# Reading a Binder Interface: The YceI-like Domain

The binder in this guide covers a patch of its target built from strand edges, the loops between them and a few helix residues. The patch is mixed: greasy side chains lie beside arginines, lysines and the odd acid, so a binder must offer both oily and charged partners. The target is a lipid/polyisoprenoid-binding YceI-like domain-containing protein, and the binder is a 64-residue minibinder with three helices and a tail.

Target sequence: MTTDTTSAHPQTPDGWTAGTWTIDPAHTAVSFSARHLMSRVRGTFAEVSGQIVTDPDPARSSVTAVIGTASVNTGNQMRDDHLRSADFFDVQTHPQMRFVSQSLRRAAGSWVLSGELTIRDVTRAVDLEVEFLGSDPTGLQGEPRIGFSAQATISRRDFGVTFGLVADGTKIVVADKIDIVLDVQASPAV

Starting binder sequence: MSPVDLLMKMLDEADSEEEYEEFYELFLEAHPGDDSKEFKAVKKLMEEILAVIKGDTKDEFYFF

Predicted starting complex, target first:
Amino acid sequence: MTTDTTSAHPQTPDGWTAGTWTIDPAHTAVSFSARHLMSRVRGTFAEVSGQIVTDPDPARSSVTAVIGTASVNTGNQMRDDHLRSADFFDVQTHPQMRFVSQSLRRAAGSWVLSGELTIRDVTRAVDLEVEFLGSDPTGLQGEPRIGFSAQATISRRDFGVTFGLVADGTKIVVADKIDIVLDVQASPAV
Amino acid sequence: MSPVDLLMKMLDEADSEEEYEEFYELFLEAHPGDDSKEFKAVKKLMEEILAVIKGDTKDEFYFF
């Protein structure tokens, strides 16, 4: 079939390509930020893996992603060591965070990807606002690539990460809301 | 709202010295006569935060 037989595009983004895709950690950024009084602390996770399945009907698509918690980087060694400790991620007991999608739907001009996020031993339903950025049929290695951006705000208390809230003598002040930004590229799975 | 809930709301939302003070007053108004361990701990922490915001003490709070 040629493109001449598909004249309407409202339900399928331009460049949408069905397939099974492996997240490319070298071209994916997992970022977060949280308030500290009147400023923000920002960080990233360098270790990400997963698979994206794009269906000809985008709403039937799915994602599984895993993030290595030890890979946290906020640009401050002491902070990153504390984030890895039992007070926060406890990376020795919980080396990974995991997201497993449940549904993808169109809402008010954007896509909402609902799924379960597991941090430490707690799983919560979360919604990501997702944008398909397009495909590049001739990536750097001559293979097709797809791109997405996504964002969410989560509550660290929902995951039992409550350190510094009522600690006597502690000077740790961490806001509850964590903003998440994802910039994802993926290449065909083999 | 619990004392911790009000603290988290202050930390998430206050954008000025005035707003920090407003959250502290809301906290006091929401817990009249409260002498619980949680209330006392949050009250002490909010007062320390205010002192930093007003410039009365140095910010020695750590983010982690």
């Amino acid at each position: 079939m040629t493109t001449d037989t598909t004249s309407a595009h409202p339900q399928t983004p331009d460049g949408w390509t069905a397939g099974t895709w492996t997240i490319d950690p070298a071209h994916t950024a997992v970022s977060f930020s949280a308030r500290h009084l009147m400023s923000r602390v920002r960080g990233t996770f360098a270790e990400v893996s997963g698979q994206i399945v794009t269906d000809p009907d985008p709403a039937r698509s799915s994602v599984t992603a895993v993030i290595g918690t030890a890979s946290v980087n906020t640009g401050n060694q002491m902070r990153d060591d504390h984030l890895r400790s039992a007070d926060f991620f406890d990376v020795q007991t919980h080396p990974q965070m995991r997201f497993v999608s449940q549904s993808l739907r169109r809402a008010a001009g954007s896509w909402v990807l609902s799924g379960e996020l597991t941090i430490r031993d707690v799983t919560r339903a979360v919604d990501l606002e997702v944008e398909f950025l397009g495909s590049d049929p001739t990536g750097l290695q001559g293979e097709p690539r797809i791109g997405f951006s996504a964002q969410a705000t989560i509550s660290r208390r929902d995951f039992g990460v409550t350190f510094g809230l009522v600690a006597d003598g502690t000077k740790i002040v961490v806001a509850d809301k964590i903003d998440i930004v994802l910039d994802v590229q993926a290449s065909p799975a083999v | 709202m619990s004392p911790v809930d009000l603290l988290m709301k202050m930390l998430d939302e206050a954008d000025s010295e005035e707003e920090y003070e407003e959250f502290y007053e809301l906290f006091l108004e929401a817990h009249p006569g409260d002498d619980s361990k949680e209330f006392k701990a949050v009250k002490k922490l909010m007062e320390e935060i205010l002192a930093v915001i007003k410039g009365d003490t140095k910010d020695e709070f750590y983010f982690f």

In the starting model, helix 1 of the binder runs along a charged stretch. Its D5 pairs with the target's R157, and its D12 pairs with K177. Nearby, D15 pairs with the target's R35. Binder residues Y20 and I53 meet the target's L37 and M38, while the tail, from D59 to F64, lies along K171 to V174 and reaches R79, L83 and F88.

Nothing here has been tested at the bench: structures and outcomes alike are computed predictions. Each variant is compared with the incumbent, the best design so far, and replaces it only if predicted to bind better.

## 1. E13M, Y20Q, V52E and F64I

I would like to ask, if you don't mind: is the joint replacement E13M, Y20Q, V52E and F64I bad news for the binder's predicted binding?

Result: Yes, very bad news; the variant is predicted to bind far worse, and the incumbent stays. In the incumbent, Y20 bonds through its side chain to the backbone of the target's L37 and rests on L37 and M38, while F64 fills a greasy site around L83, F88 and V174. E13 and V52 touch the target only lightly. The variant's own placement is too uncertain to read. Losing two aromatic side chains may well hurt, but the replacements came together, so none can be blamed alone.

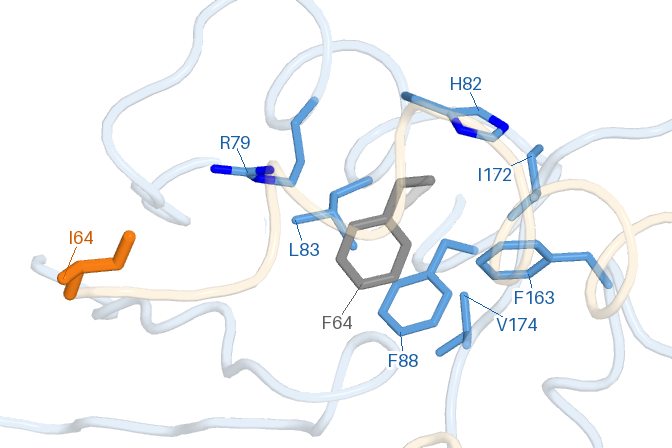
Close-up of F64I laid onto the earlier design's pose, with the old side chain gray, the new one orange and target residues R79, H82, L83, F88, F163, I172 and V174 blue. The close-ups each come from a single predicted structure, whose polar contacts are dashed; the text counts only contacts that most of the models share.

## 2. F64Y

Determine whether the F64Y variant is predicted to retain, exceed or fall short of the incumbent's binding.

Result: It retains it, by prediction, and the incumbent stays. F64, in the binder's tail, touches the target's R79, L83, F88 and V174, and its backbone bonds to H82. With Y64, the modelled backbone bond goes to R79 instead and those side-chain contacts are gone. Neighboring Y62 and F63 each lose a contact too. Such losses would suggest weaker binding, so the contacts do not explain the level outcome.

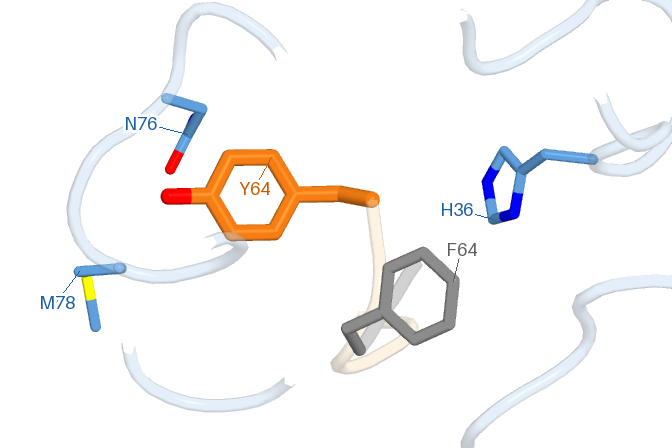
Close-up of F64Y, with the old binder laid onto the new pose and target residues H36, N76 and M78 shown.

## 3. I49Y

Can you tell me, please, whether predicted binding to the target gets worse or better with the I49Y variant?

Result: Much worse, most likely, and the incumbent stays. I49 sits on helix 3 of the binder, lightly touching the target's L37 and V173. The model finds no dependable placement for the Y49 variant, so its new contacts cannot be described. One inference is that the much larger tyrosine is hard to fit where isoleucine sits close to the target.

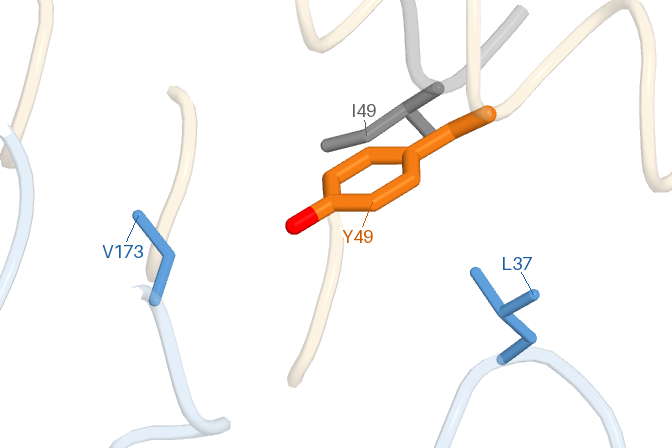
Close-up of I49Y, with target residues L37 and V173 shown.

## 4. M8Y

Would one anticipate the M8Y variant to bind the target less well than the incumbent?

Result: No; better binding is predicted, and this variant becomes the new incumbent. On helix 1 of the binder, M8 rests against the target's R157, L165 and D176. Y8 keeps R157 and D176, gives up L165 and gains a hydrogen bond to R156. A plausible reason is that tyrosine pairs an aromatic ring with a polar hydroxyl, which suits a site lined with charged residues better than methionine does.

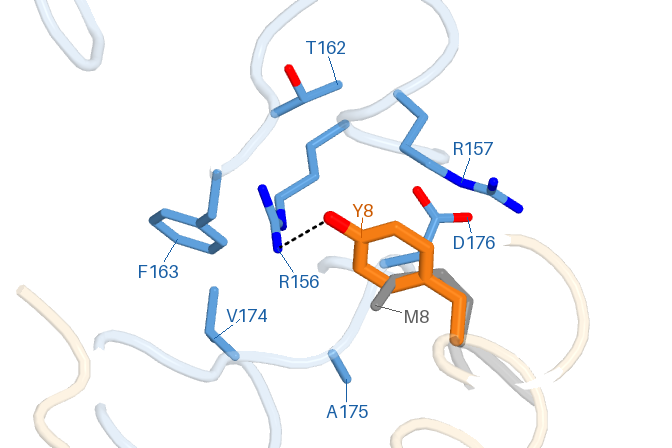
Close-up of M8Y, with target residues R156, R157, T162, F163, V174, A175 and D176 shown.

## 5. I53V

Following I53V, how does the binder compare with the incumbent in its predicted binding to the target?

Result: It is expected to bind comparably, and the incumbent stays. I53, on helix 3 of the binder, lies against the target's L37 and M38. V53 is one carbon shorter and only grazes M38. Both side chains are greasy, which may be enough here, though the thinner contact alone would not have foretold an even result.

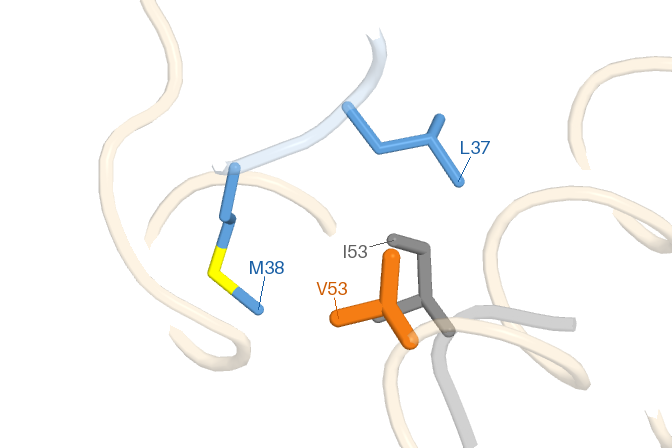
Close-up of I53V, with target residues L37 and M38 shown.

## 6. S16P

If it isn't too much trouble, could you let me know whether S16P is likely to hurt the predicted interaction with the target?

Result: Yes, it likely hurts it, and the incumbent stays. S16 lies in the loop after helix 1 of the binder, just brushing the target's M38. P16 sits more firmly against L37 and M38, and E17 also reaches M38. Meanwhile D15 loses its salt bridge with the target's R35, and Y20 loses its hydrogen bond to the backbone of L37. The likely lesson is that extra greasy contact does not repay the lost polar ones.

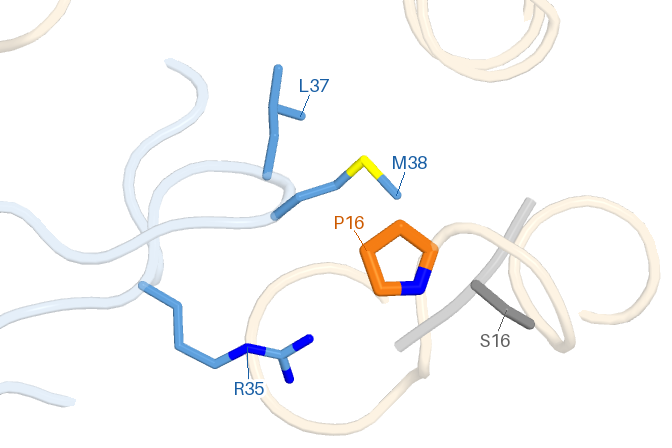
Close-up of S16P, with target residues R35, L37 and M38 shown.

## 7. Y62F

I would like to ask, if you don't mind: is Y62F bad news for the binder's predicted binding?

Result: No, neither good nor bad; the prediction is about level, and the incumbent stays. Y62, in the binder's tail, touches the target's T170 and shares a backbone-to-backbone hydrogen bond with K171. F62 keeps that bond but loses T170. Since phenylalanine is tyrosine without the hydroxyl, that group probably adds little here.

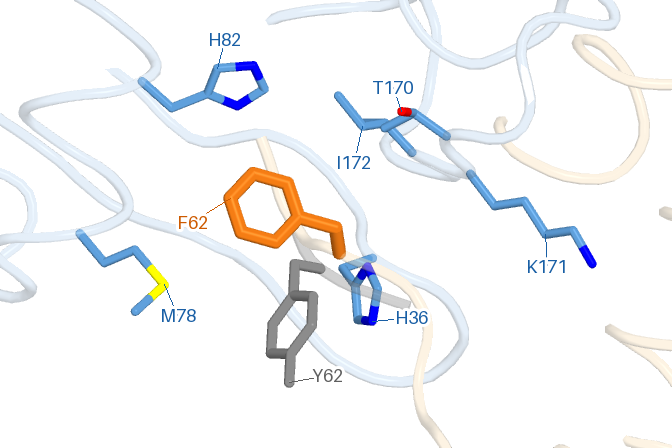
Close-up of Y62F, with target residues H36, M78, H82, T170, K171 and I172 shown.

## 8. Y8R

Determine whether the Y8R variant is predicted to retain, exceed or fall short of the incumbent's binding.

Result: It falls far short, by prediction, and the incumbent stays. Y8 bonds to the target's R156 and touches R157 and D176. R8 keeps only R157, a residue of its own charge. Around it, D5 loses its salt bridge with R157, L11 loses A175 and D12 loses its contact with D176. Repulsion between like charges is the likely cause.

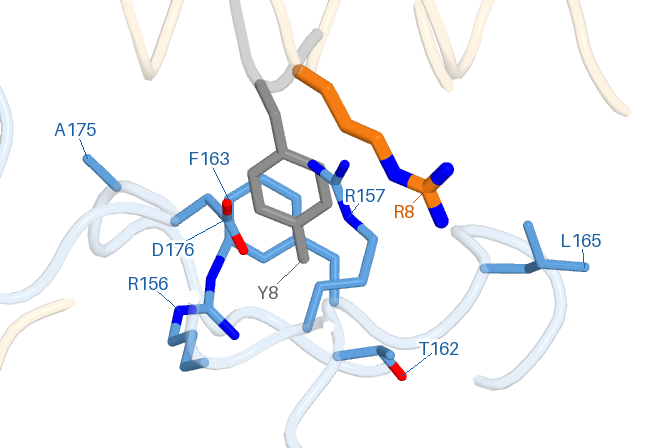
Close-up of Y8R, with target residues R156, R157, T162, F163, L165, A175 and D176 shown.

## 9. D15N

Can you tell me, please, whether predicted binding to the target gets worse or better with the D15N variant?

Result: Most likely neither, and the incumbent stays. D15, in the loop after helix 1 of the binder, forms a salt bridge with the target's R35. N15 has no charge but still makes a hydrogen bond to R35. Keeping a polar link to that arginine may be what matters, more than the full charge.

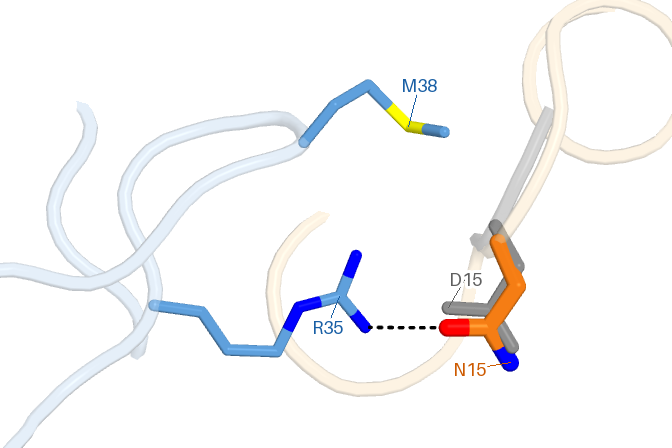
Close-up of D15N, with target residues R35 and M38 shown.

## 10. V4I, Y8D, E60Q and F61L

Would one anticipate the V4I, Y8D, E60Q and F61L variant to bind the target less well than the incumbent?

Result: Yes, weaker binding is predicted, and the incumbent stays. On helix 1 of the binder, I4 gains contact with the target's R157 and L165. D8 gains a salt bridge with R157 but loses the bond to R156 and sits near D176, which shares its negative charge. In the tail, L61 keeps V173 but drops K171, and Q60 holds no steady contact. The crowding of acids at D8 could contribute, but the replacements cannot be separated.

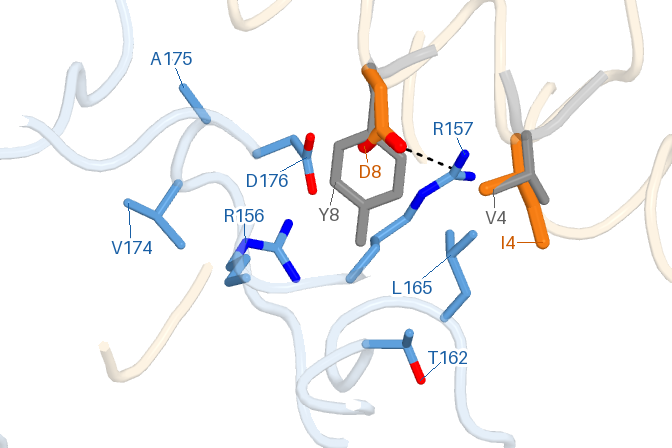
Close-up of Y8D and V4I, with target residues R156, R157, T162, L165, V174, A175 and D176 shown.

## 11. Y8L, D12S, I49Q and I53V

Following Y8L, D12S, I49Q and I53V together, how does the binder compare with the incumbent in its predicted binding to the target?

Result: It is expected to bind far worse, and the incumbent stays. In the incumbent, D12 pairs with the target's K177 and bonds through its side chain to the backbone of D176 and K177; Y8 bonds to R156; I49 and I53 cover greasy residues. The variant has no reliable placement to compare. Serine cannot supply D12's charge, a likely handicap. I53V was about neutral alone, but the other replacements remain untangled.

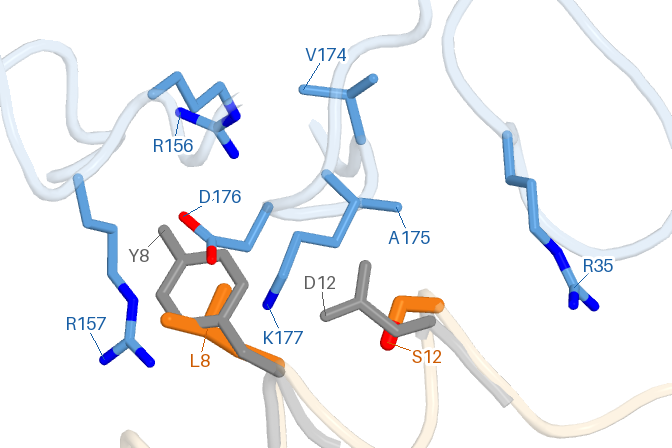
Close-up of Y8L and D12S laid onto the earlier design's pose, with target residues R35, R156, R157, V174, A175, D176 and K177 shown.

## 12. L45Y

If it isn't too much trouble, could you let me know whether L45Y is likely to hurt the predicted interaction with the target?

Result: Yes, it likely hurts it, and the incumbent stays. L45, on helix 3 of the binder, only skims the target's V173. Y45 reaches much further, touching G164, L165, K171 and V173 and bonding to the backbone of G164 and I172. On contacts alone this looks like a gain, so they do not explain the weaker prediction.

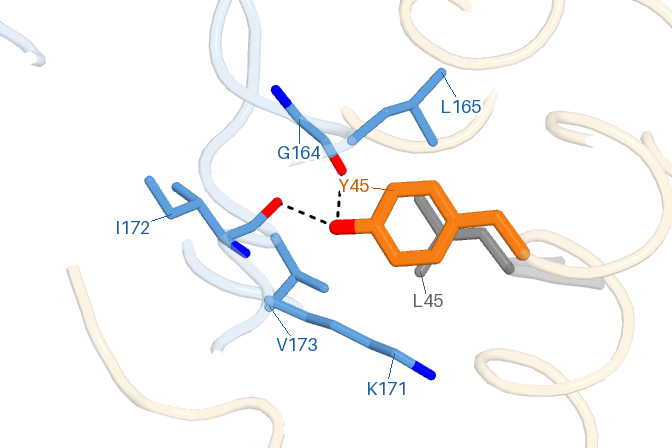
Close-up of L45Y, with target residues G164, L165, K171, I172 and V173 shown.

## 13. S16T, E17P, E60N and F63A

I would like to ask, if you don't mind: is the joint replacement S16T, E17P, E60N and F63A bad news for the binder's predicted binding?

Result: No, it's good news; better binding is predicted, and this variant becomes the new incumbent. T16 and P17 graze the target's M38 much as S16 and E17 did. In the tail, N60 has no steady contact, where E60 lightly met K171. F63 lies on the target's V41 and R79; the smaller A63 keeps V41 and meets H36 instead of R79. These modest shifts do not account for the gain, and no single replacement can claim it.

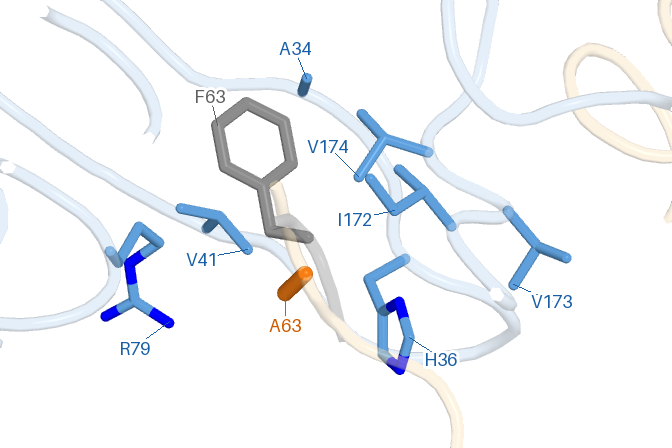
Close-up of F63A, with target residues A34, H36, V41, R79, I172, V173 and V174 shown.

## 14. Y62K

Determine whether the Y62K variant is predicted to retain, exceed or fall short of the incumbent's binding.

Result: It exceeds it, by prediction, and becomes the new incumbent. Y62 shares a backbone-to-backbone hydrogen bond with the target's K171. K62 keeps it, adds another with V173 and lays its side chain against T170 and I172. Elsewhere Y8 gains a bond to R156, while L7 loses L165 and K44 comes near the like-charged K171. The fuller contact along the strand probably helps; lysine's charge has no evident partner.

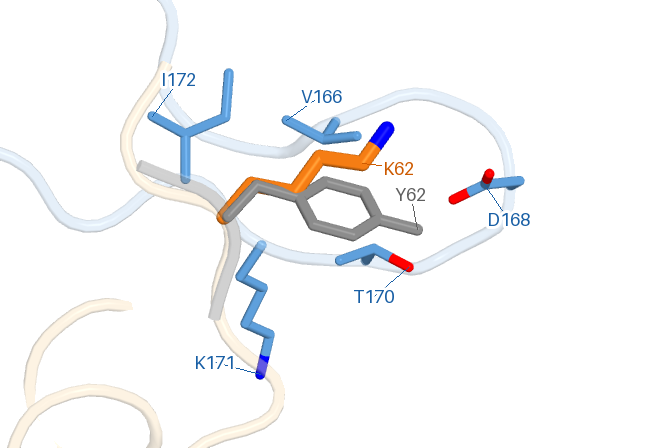
Close-up of Y62K, with target residues V166, D168, T170, K171 and I172 shown.

## 15. V4T

Can you tell me, please, whether predicted binding to the target gets worse or better with the V4T variant?

Result: Most likely neither, and the incumbent stays. V4, near the start of helix 1 of the binder, lightly touches the target's R157, and T4 does the same. The two side chains are similar in size, and with so little contact at stake, the added polarity probably matters little.

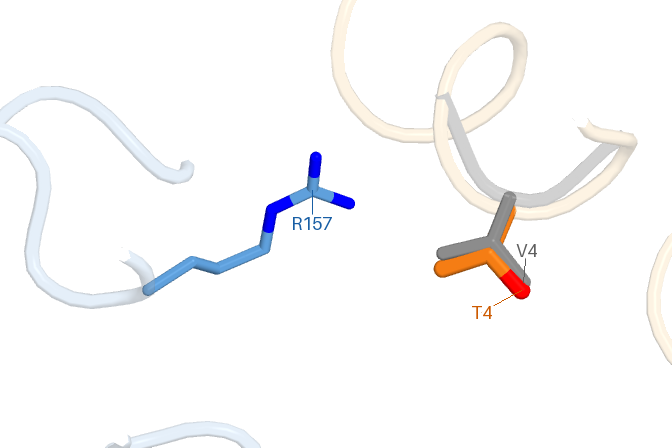
Close-up of V4T, with target residue R157 shown.

## The best design and what the target wants

The best design overall is the Y62K variant, which also carries M8Y, S16T, E17P, E60N and F63A. It is predicted to bind far better than the starting binder.

Final binder sequence: MSPVDLLYKMLDEADTPEEYEEFYELFLEAHPGDDSKEFKAVKKLMEEILAVIKGDTKDNFKAF

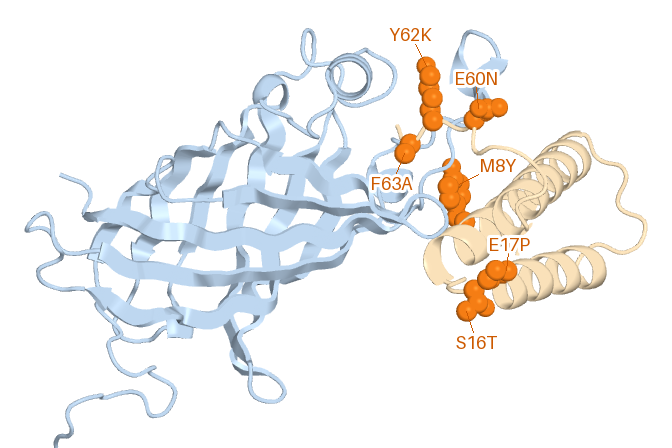
The whole final complex, with the target pale blue, the binder pale orange and the side chains that differ from the start as orange spheres.

What do the predictions favor against this target? On helix 1, they favor acids facing its basic residues: D5 toward R157 and D12 toward K177, though D5 was never varied and D12 only in company. Position 8 favors tyrosine, which can bond to R156 beside R157 and D176. Arginine there is best avoided, and aspartate and leucine appeared only in weaker combinations. At position 15, a polar partner for R35 suffices, charged or not.

Around L37 and M38, the model uses Y20 with greasy helix 3 residues I49, V52 and I53. Position 53 tolerates valine, but tyrosine at 49 is best avoided, as is tyrosine at 45 for reasons the contacts leave open. Proline at 16 is also disfavored, whereas proline at 17 came in with a successful group.

In the tail, position 62 favors lysine over tyrosine or phenylalanine, with its backbone bonded to the target strand. F61 and F64 supply greasy contact; tyrosine at 64 looks equivalent, while the smaller replacements at both were tried only in losing groups. More contact is not always better: L45Y gained plenty and was still predicted to bind worse.